# Swaps in an antibody Fv against NrdH-redoxin

The target is NrdH-redoxin from Actinomycetes.

Target sequence: MTLIRKPGCHLCDDAGAVVERVCAEVGAAWEERDITQDEELHRTYWEQIPVVLVDGVQHTFWRVDPDRLRRALTG

Starting Fv, numbered sequentially along each chain: VH: EVKLHQSGAELVNPGASVKISCKAPGYLFTTTPTEWVKQRPGHGLEWIGEIYPRDGDTNYNEKFKDKATFTADTSSNTAYMQLSSLTSDDSAVYYCAKPYKTYWGQGTTVTVSS VL: DIELTQSPSSMYASLGERVTITCKASQDVYKLFNWFQQKPGKSPKTLIYHADRLADGVPSRFSGSGSGQDYSLIISSLEFEDMGIYYCLQLYSLPETFGGGTKLELK

Folding the sequences together gives this model.
Amino acid sequence: MTLIRKPGCHLCDDAGAVVERVCAEVGAAWEERDITQDEELHRTYWEQIPVVLVDGVQHTFWRVDPDRLRRALTG
Amino acid sequence: EVKLHQSGAELVNPGASVKISCKAPGYLFTTTPTEWVKQRPGHGLEWIGEIYPRDGDTNYNEKFKDKATFTADTSSNTAYMQLSSLTSDDSAVYYCAKPYKTYWGQGTTVTVSS
Amino acid sequence: DIELTQSPSSMYASLGERVTITCKASQDVYKLFNWFQQKPGKSPKTLIYHADRLADGVPSRFSGSGSGQDYSLIISSLEFEDMGIYYCLQLYSLPETFGGGTKLELK
Repeated sequence: MTLIRKPGCHLCDDAGAVVERVCAEVGAAWEERDITQDEELHRTYWEQIPVVLVDGVQHTFWRVDPDRLRRALTG
Repeated sequence: EVKLHQSGAELVNPGASVKISCKAPGYLFTTTPTEWVKQRPGHGLEWIGEIYPRDGDTNYNEKFKDKATFTADTSSNTAYMQLSSLTSDDSAVYYCAKPYKTYWGQGTTVTVSS
Repeated sequence: DIELTQSPSSMYASLGERVTITCKASQDVYKLFNWFQQKPGKSPKTLIYHADRLADGVPSRFSGSGSGQDYSLIISSLEFEDMGIYYCLQLYSLPETFGGGTKLELK
């Protein structure tokens, strides 16, 4: 699971907290990607951050629903 | 220019059901949820809920959870809202929308005969 | 639910006048906040998204500002085609909610 974000982003901090909690609950690995350090990520995602990818597929943007994320990771 | 296209106006009897469609461009359809909004004079705008077409997951406004049902067909880039057990309170203009720039459909007028 | 209090509910303005419409959220919505226009018998048209970003094809006389709970839509110089009803919308928390609208009429 991948969280696409930038520094100084409150929505990204909120999404990160949900992602961290849910991934710990279900035993899923996850990573962060910083759009300020990757031109292609910036071009693709800058208006939608935070973005959550599950197995490389966009799961959500801006808001992360913990129950929906849990279903996507376990289902 | 992004365009969402909704099905045409409906005149229906009380107690019946109606199904409204909303077609979006493919690149937009699967990457964002499709949202549904009700507009009545004197009641403003009300968010009915949303569907994520890729996985079929839904969020309903509690006020509409027993009224509205969402489905989506990714092969036709079309989302659907079914309204059941229609009453005069369901007479409204219904819009589909796509976040985050909020692209709007042209609206579908539903008229429930009394 | 996050309540949006939109002001004024209606107003009259002259061509060329600067118009400001405000919307206050009952809690912080972190700029996940849009403005749209609706003309009689027409569908809504988004003017501003993410509090201050101009939507494609919208004239530059429209702008948005705000953060936290307080947001504004500004028309720098009113034109005849700007008559209609303006709404705010928050997209931070479900259910999404709308302001009550501002009817803008020519004086």

Every structure and every change in binding here comes from prediction, not from measurement.

## CDR-H3 and its surroundings

Design 1, VH D57E + VH Y100D + VL R53E, is predicted to bind far worse than the starting Fv, our first incumbent. The model cannot place it reliably, so only the old contacts are informative. VH Y100 hydrogen-bonds to target E47 and packs against E47, Q48, F61 and W62. VH D57 forms salt bridges with target R68 and R71, while VL R53 grazes target W46 and E47. Removing a ring and bringing new acids near E47 plausibly costs packing and adds repulsion.

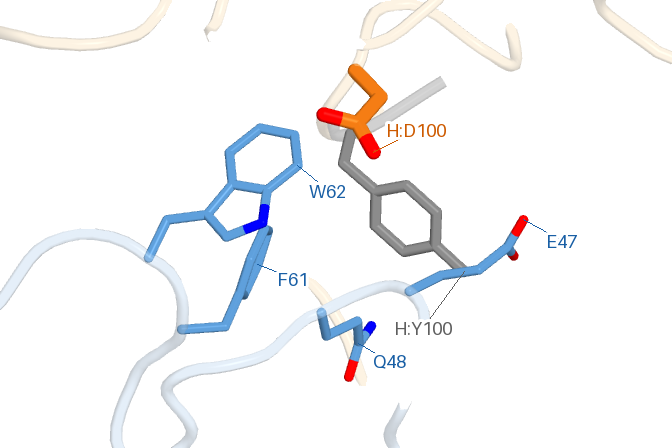
VH Y100D laid onto the earlier pose beside target E47, Q48, F61 and W62, with the old side chain gray, the new one orange and the target blue. Throughout, dashed lines are the polar contacts of just the one model drawn; the description keeps to bonds found in a majority of the models.

Design 2, VH P99G + VL K31E, ranks higher and becomes the incumbent. VH P99 packed against target F61, but the glycine makes no lasting contact, and neither lysine nor glutamate does at VL 31. The neighbors rearrange: VH Y100 trades its packing on target E47 and Q48 for R63, VL R53 settles against E47, and VL Y92 gains a hydrogen bond to target D14. VH T31 loses its backbone hydrogen bond to target Q58. Glycine may let CDR-H3 relax, though the charge reversal could also contribute.

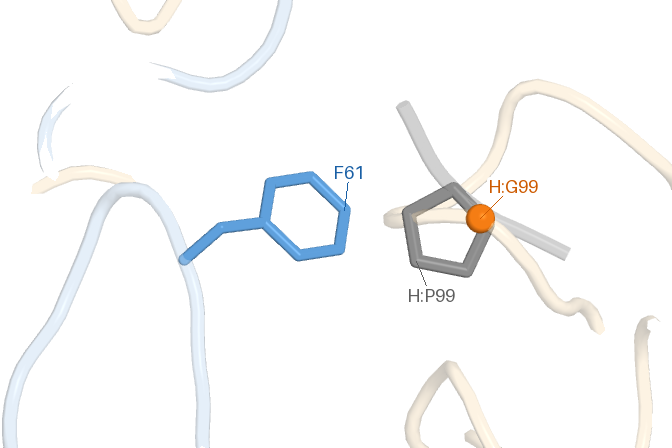
VH P99G beside target F61.

## The charged flanks

Design 3, VH D55Q + VH D57W, is far less likely to bind, by the model, and has no dependable pose. In the incumbent, both CDR-H2 aspartates lie against target R68, with D55 forming a salt bridge to it and D57 one to R71. The swaps remove both charges and add a bulky indole, which may not fit beside these helical arginines.

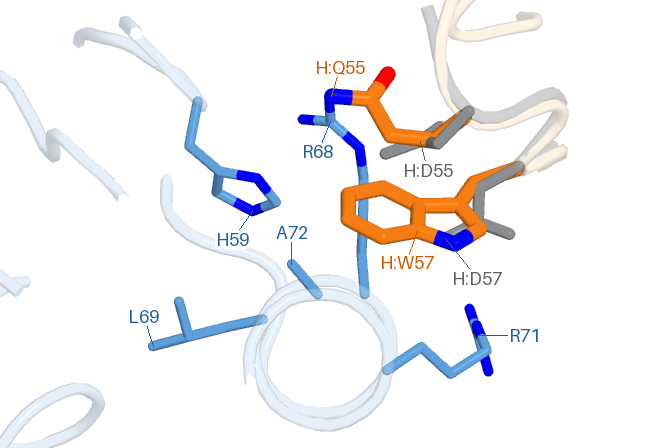
VH D55Q + VH D57W laid onto the earlier pose, near target H59, R68, R71 and A72.

Design 4 carries VL Y49M + VL L94F and ranks far lower, with its placement unresolved. Framework residue VL Y49 hydrogen-bonds to target E47 and packs against W62, and methionine offers neither its hydroxyl nor its ring. VL L94, in CDR-L3, only brushes target R63, where phenylalanine could crowd the interface.

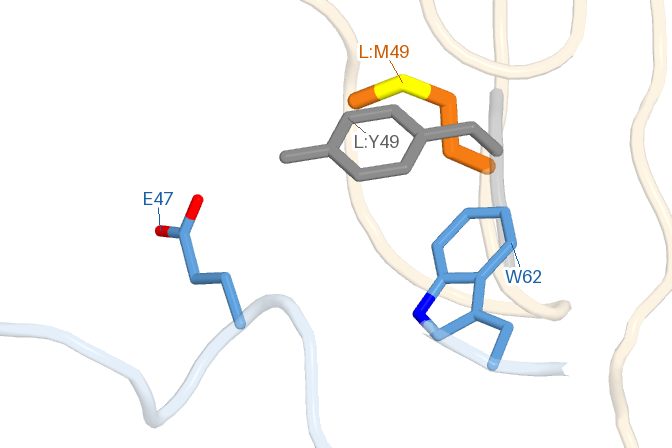
VL Y49M beside target E47 and W62.

## Around target F61 and W62

In design 5, VH R54K + VH Y100L + VL L32F is predicted to be strongly deleterious. No trustworthy complex emerges. The incumbent's VH Y100 rests on target F61, W62 and R63, VL L32 on target L11 and W62, and VH R54 on target V57. The swaps keep each side chain's broad character, so shape may matter: leucine lacks tyrosine's flat face, and phenylalanine needs more room than leucine.

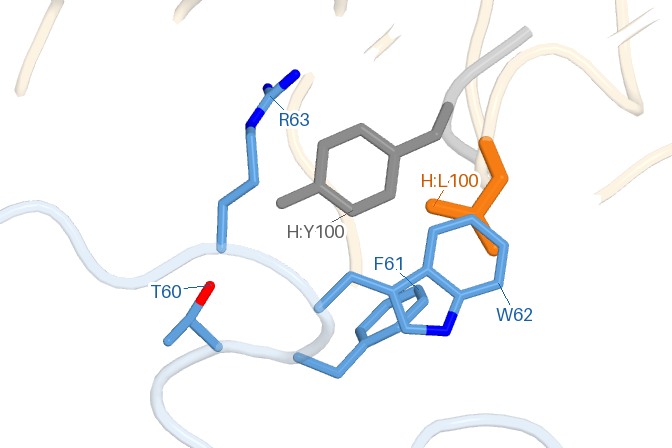
VH Y100L laid onto the earlier pose, with target T60, F61, W62 and R63.

Design 6, VH R54W + VH Y100N + VL Y92N, is also far inferior by the score, and its pose is uncertain. Besides enlarging VH 54 near target V57, it removes the VH Y100 ring and that of VL Y92, which packs against target L11 and hydrogen-bonds to D14. Asparagine can form hydrogen bonds, but probably cannot match tyrosine's reach or cover these nonpolar surfaces.

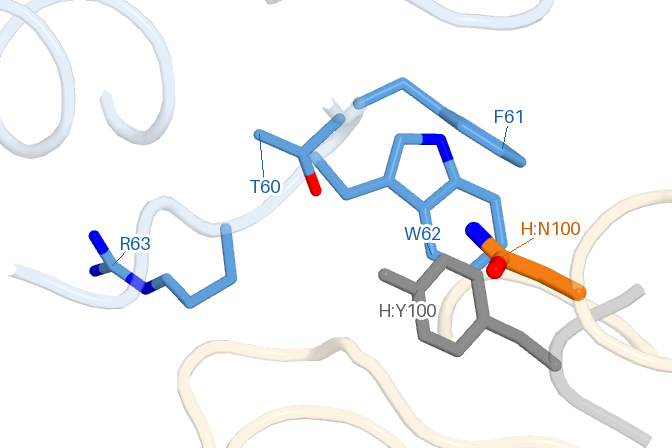
VH Y100N beside target T60, F61, W62 and R63.

## CDR-H2 and the VL face

With VH Y52H + VH D57N + VL Y49I, design 7 is predicted to bind much worse, and the model settles on no clear arrangement. The swaps shrink the VH 52 ring that lies against target R68, neutralize the VH 57 partner of target R71, and remove the VL 49 hydroxyl that bonds to target E47. Any of these could be responsible.

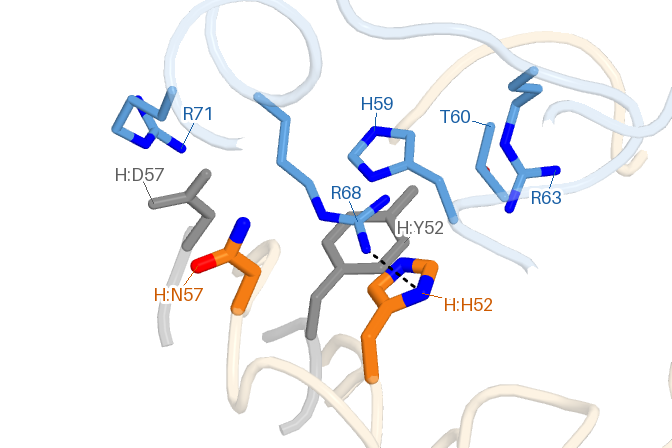
VH Y52H + VH D57N among target H59, T60, R63, R68 and R71.

Design 8, VL L32R + VL R53K, ranks far below the incumbent and cannot be docked with confidence. Arginine at VL 32 would put a charge against nonpolar target L11 and W62, close to positive R63, which looks unfavorable. VL R53 packs against target E47 and hydrogen-bonds to its backbone; lysine keeps the charge but may not reproduce that geometry.

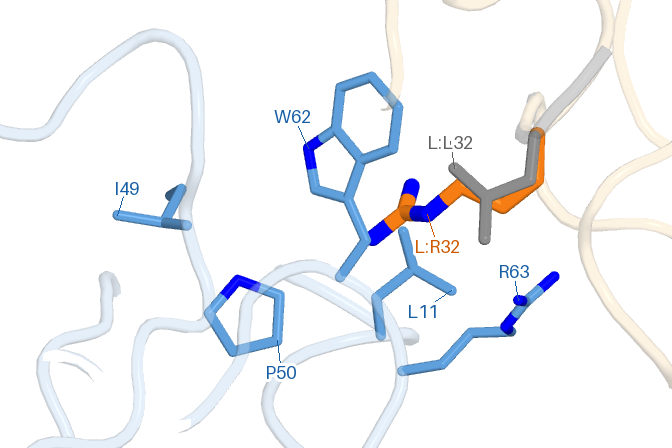
VL L32R laid onto the earlier pose, near target L11, P50, W62 and R63.

## Around target R63 and R68

Design 9 combines VL L91E + VL Y92L + VL E96D, all in CDR-L3, and is much less likely to bind, by the model. Its pose is unreliable. VL L91 packs against target W62 and hydrogen-bonds through backbone to R63, so glutamate may bury a charge. Leucine at VL 92 cannot keep the hydrogen bond to target D14, and aspartate shortens the acid at VL 96 that pairs with R63.

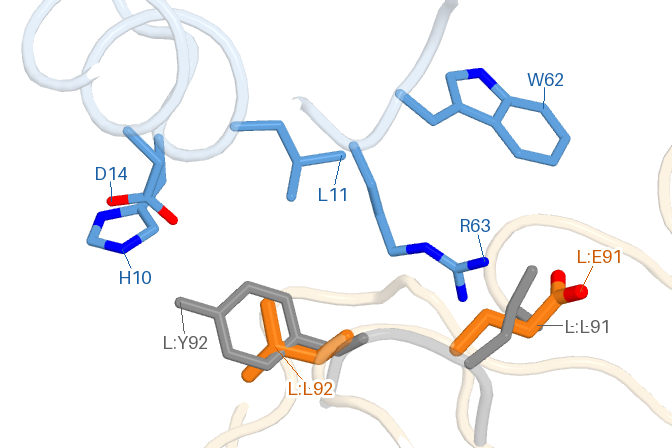
VL L91E + VL Y92L laid onto the earlier pose, with target H10, L11, D14, W62 and R63.

Design 10, VH R54Y + VH N59D + VL L91I, is predicted to bind worse. VH Y54 still packs against target V57, VL I91 keeps leucine's contacts with target W62 and R63, and VL Y30 gains packing on target L11. However, VH N59 only skimmed target D65, and the new aspartate sets a like charge close to it. That repulsion is the likeliest cause, although it is not tested alone.

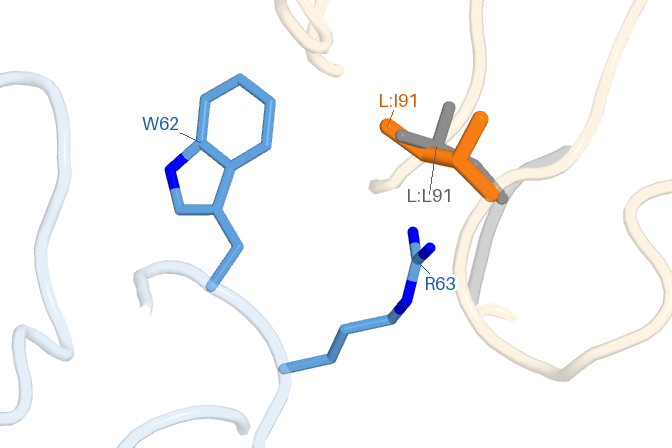
VL L91I beside target W62 and R63.

For design 11, VH Y52I + VL E96D, the rank is lower. VH I52 still packs against target R68, and VL D96 retains the salt bridge to target R63. Elsewhere, VH D57 gains a salt bridge to R68 while VH Y100 loses its packing on R63. The contacts explain little, though isoleucine may cover an arginine less well than a ring does.

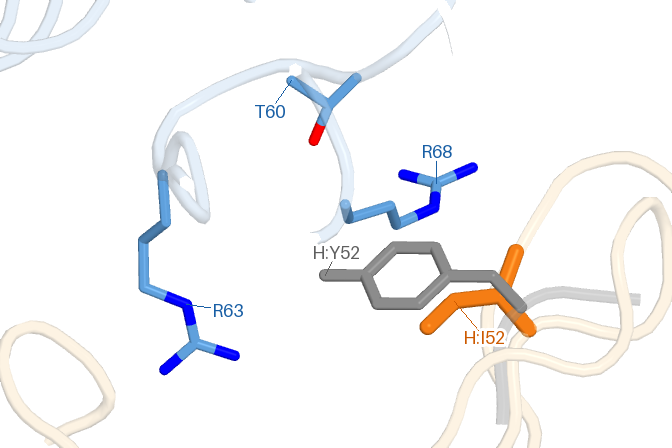
VH Y52I beside target T60, R63 and R68.

Design 12, VH Y52W + VH R54S + VH D57S, is predicted to be beneficial and takes over as incumbent, keeping the swaps of design 2. VH W52 packs against target T60 as well as R68. VH S54 gives up arginine's contact with target V57 and hydrogen-bonds to R68. VH S57 stays against R68 and replaces the salt bridge to R71 with a hydrogen bond, so an acid is not essential there. Small hydroxyl side chains seem to suit these arginines, and removing VH R54 may relieve repulsion.

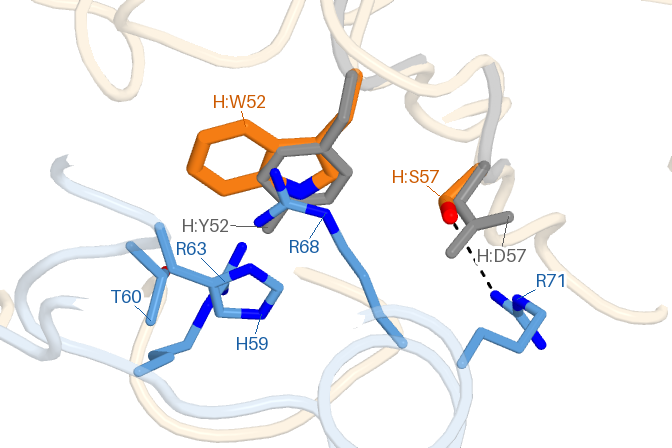
VH Y52W + VH D57S among target H59, T60, R63, R68 and R71.

## The rim of the interface

Design 13, VH D55K + VL Y30W + VL Y49W, is predicted to be severely deleterious, and no convincing pose is found. Lysine at VH 55 would turn the salt bridge with target R68 into a meeting of like charges. The tryptophans add bulk where VL Y30 packs against target H10 and where VL Y49 packs against and hydrogen-bonds to target E47.

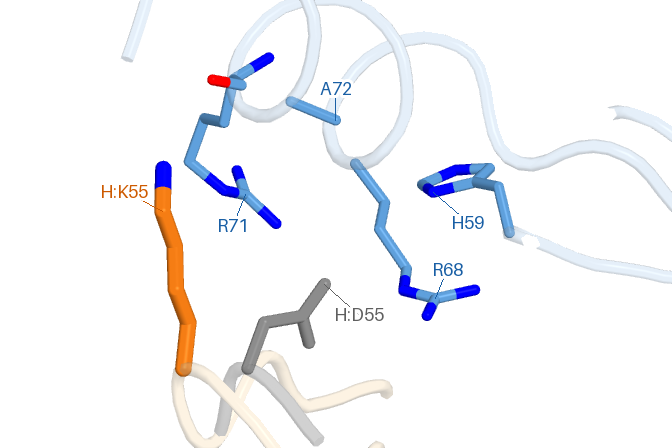
VH D55K laid onto the earlier pose, near target H59, R68, R71 and A72.

Design 14, VH P33Q + VH W52Y + VL S93Q, is superior by the score and becomes the incumbent. VH Q33, in CDR-H1, lightly touches target R63, where proline had no lasting contact. VL 93 has none before or after. The restored VH Y52 keeps R68 but lets go of target T60, suggesting that tryptophan was not essential to the gain in design 12. VH Y100 acquires a hydrogen bond to the backbone of R63, which may explain the improvement but cannot be assigned to one swap.

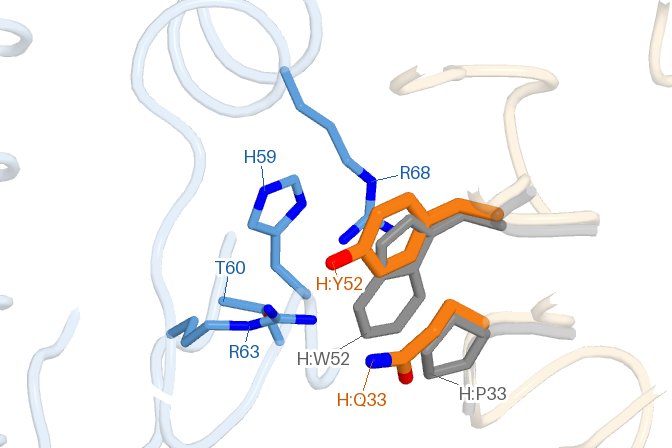
VH P33Q + VH W52Y among target H59, T60, R63 and R68.

Design 15, VL Y49W + VL R53I, ranks far lower. VL W49 packs against target E47 and W62, and VL I53 against target W46 and E47, but the hydrogen bonds from the old residues to E47 and its backbone are gone. VL Y30 gains packing on target L11 and VL L94 on R63, while VL Y92 loses its packing on D14. Extra nonpolar contact apparently does not repay the loss of polar partners for E47.

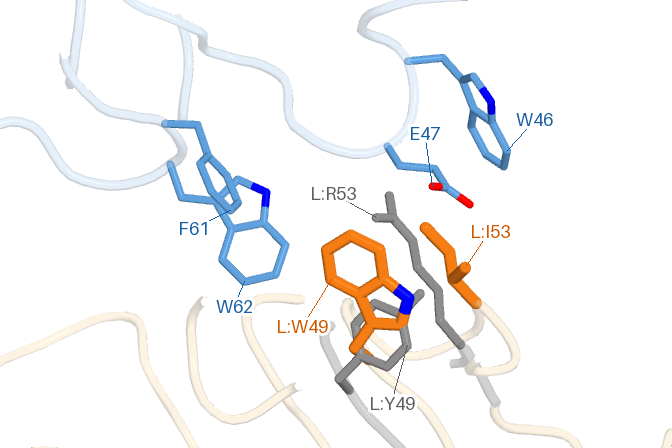
VL Y49W + VL R53I beside target W46, E47, F61 and W62.

## What the target wants

Design 14 is the best overall, predicted to bind far better than the start and with a confidently modelled interface. It carries VH P33Q + VH R54S + VH D57S + VH P99G + VL K31E + VL S93Q.

Its sequence: VH: EVKLHQSGAELVNPGASVKISCKAPGYLFTTTQTEWVKQRPGHGLEWIGEIYPSDGSTNYNEKFKDKATFTADTSSNTAYMQLSSLTSDDSAVYYCAKGYKTYWGQGTTVTVSS VL: DIELTQSPSSMYASLGERVTITCKASQDVYELFNWFQQKPGKSPKTLIYHADRLADGVPSRFSGSGSGQDYSLIISSLEFEDMGIYYCLQLYQLPETFGGGTKLELK

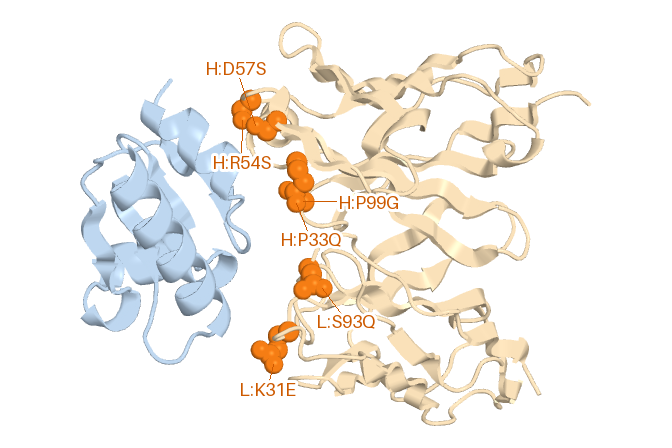
The final complex, with the target pale blue, the binder pale orange and side chains that differ from the start as orange spheres.

Every design changes several residues, so preferences at single positions are inferences. At the center, the predictions favor tyrosine at VH 100, packing against target F61, W62 and R63 and hydrogen-bonding to their stretch of backbone. VL L32 and H50 cover W62, VL L91 makes a backbone hydrogen bond to R63, and VH E50 and VL E96 pair with its charge.

Facing target R68 and R71, they favor an aromatic ring at VH 52, an acid at VH 55 and small hydroxyl side chains at VH 54 and 57. Neutral VH N59 hydrogen-bonds to target D65. On the light-chain side, target E47 appears to want the hydrogen bond donors VL Y49 and R53, while VL Y92 serves target L11 and D14 and VL Y30 rests on H10.

The predictions argue against acids beside E47 or D65, positive charge beside R68, charged side chains against W62, and trading hydrogen-bonding tyrosines for residues that mainly add nonpolar packing.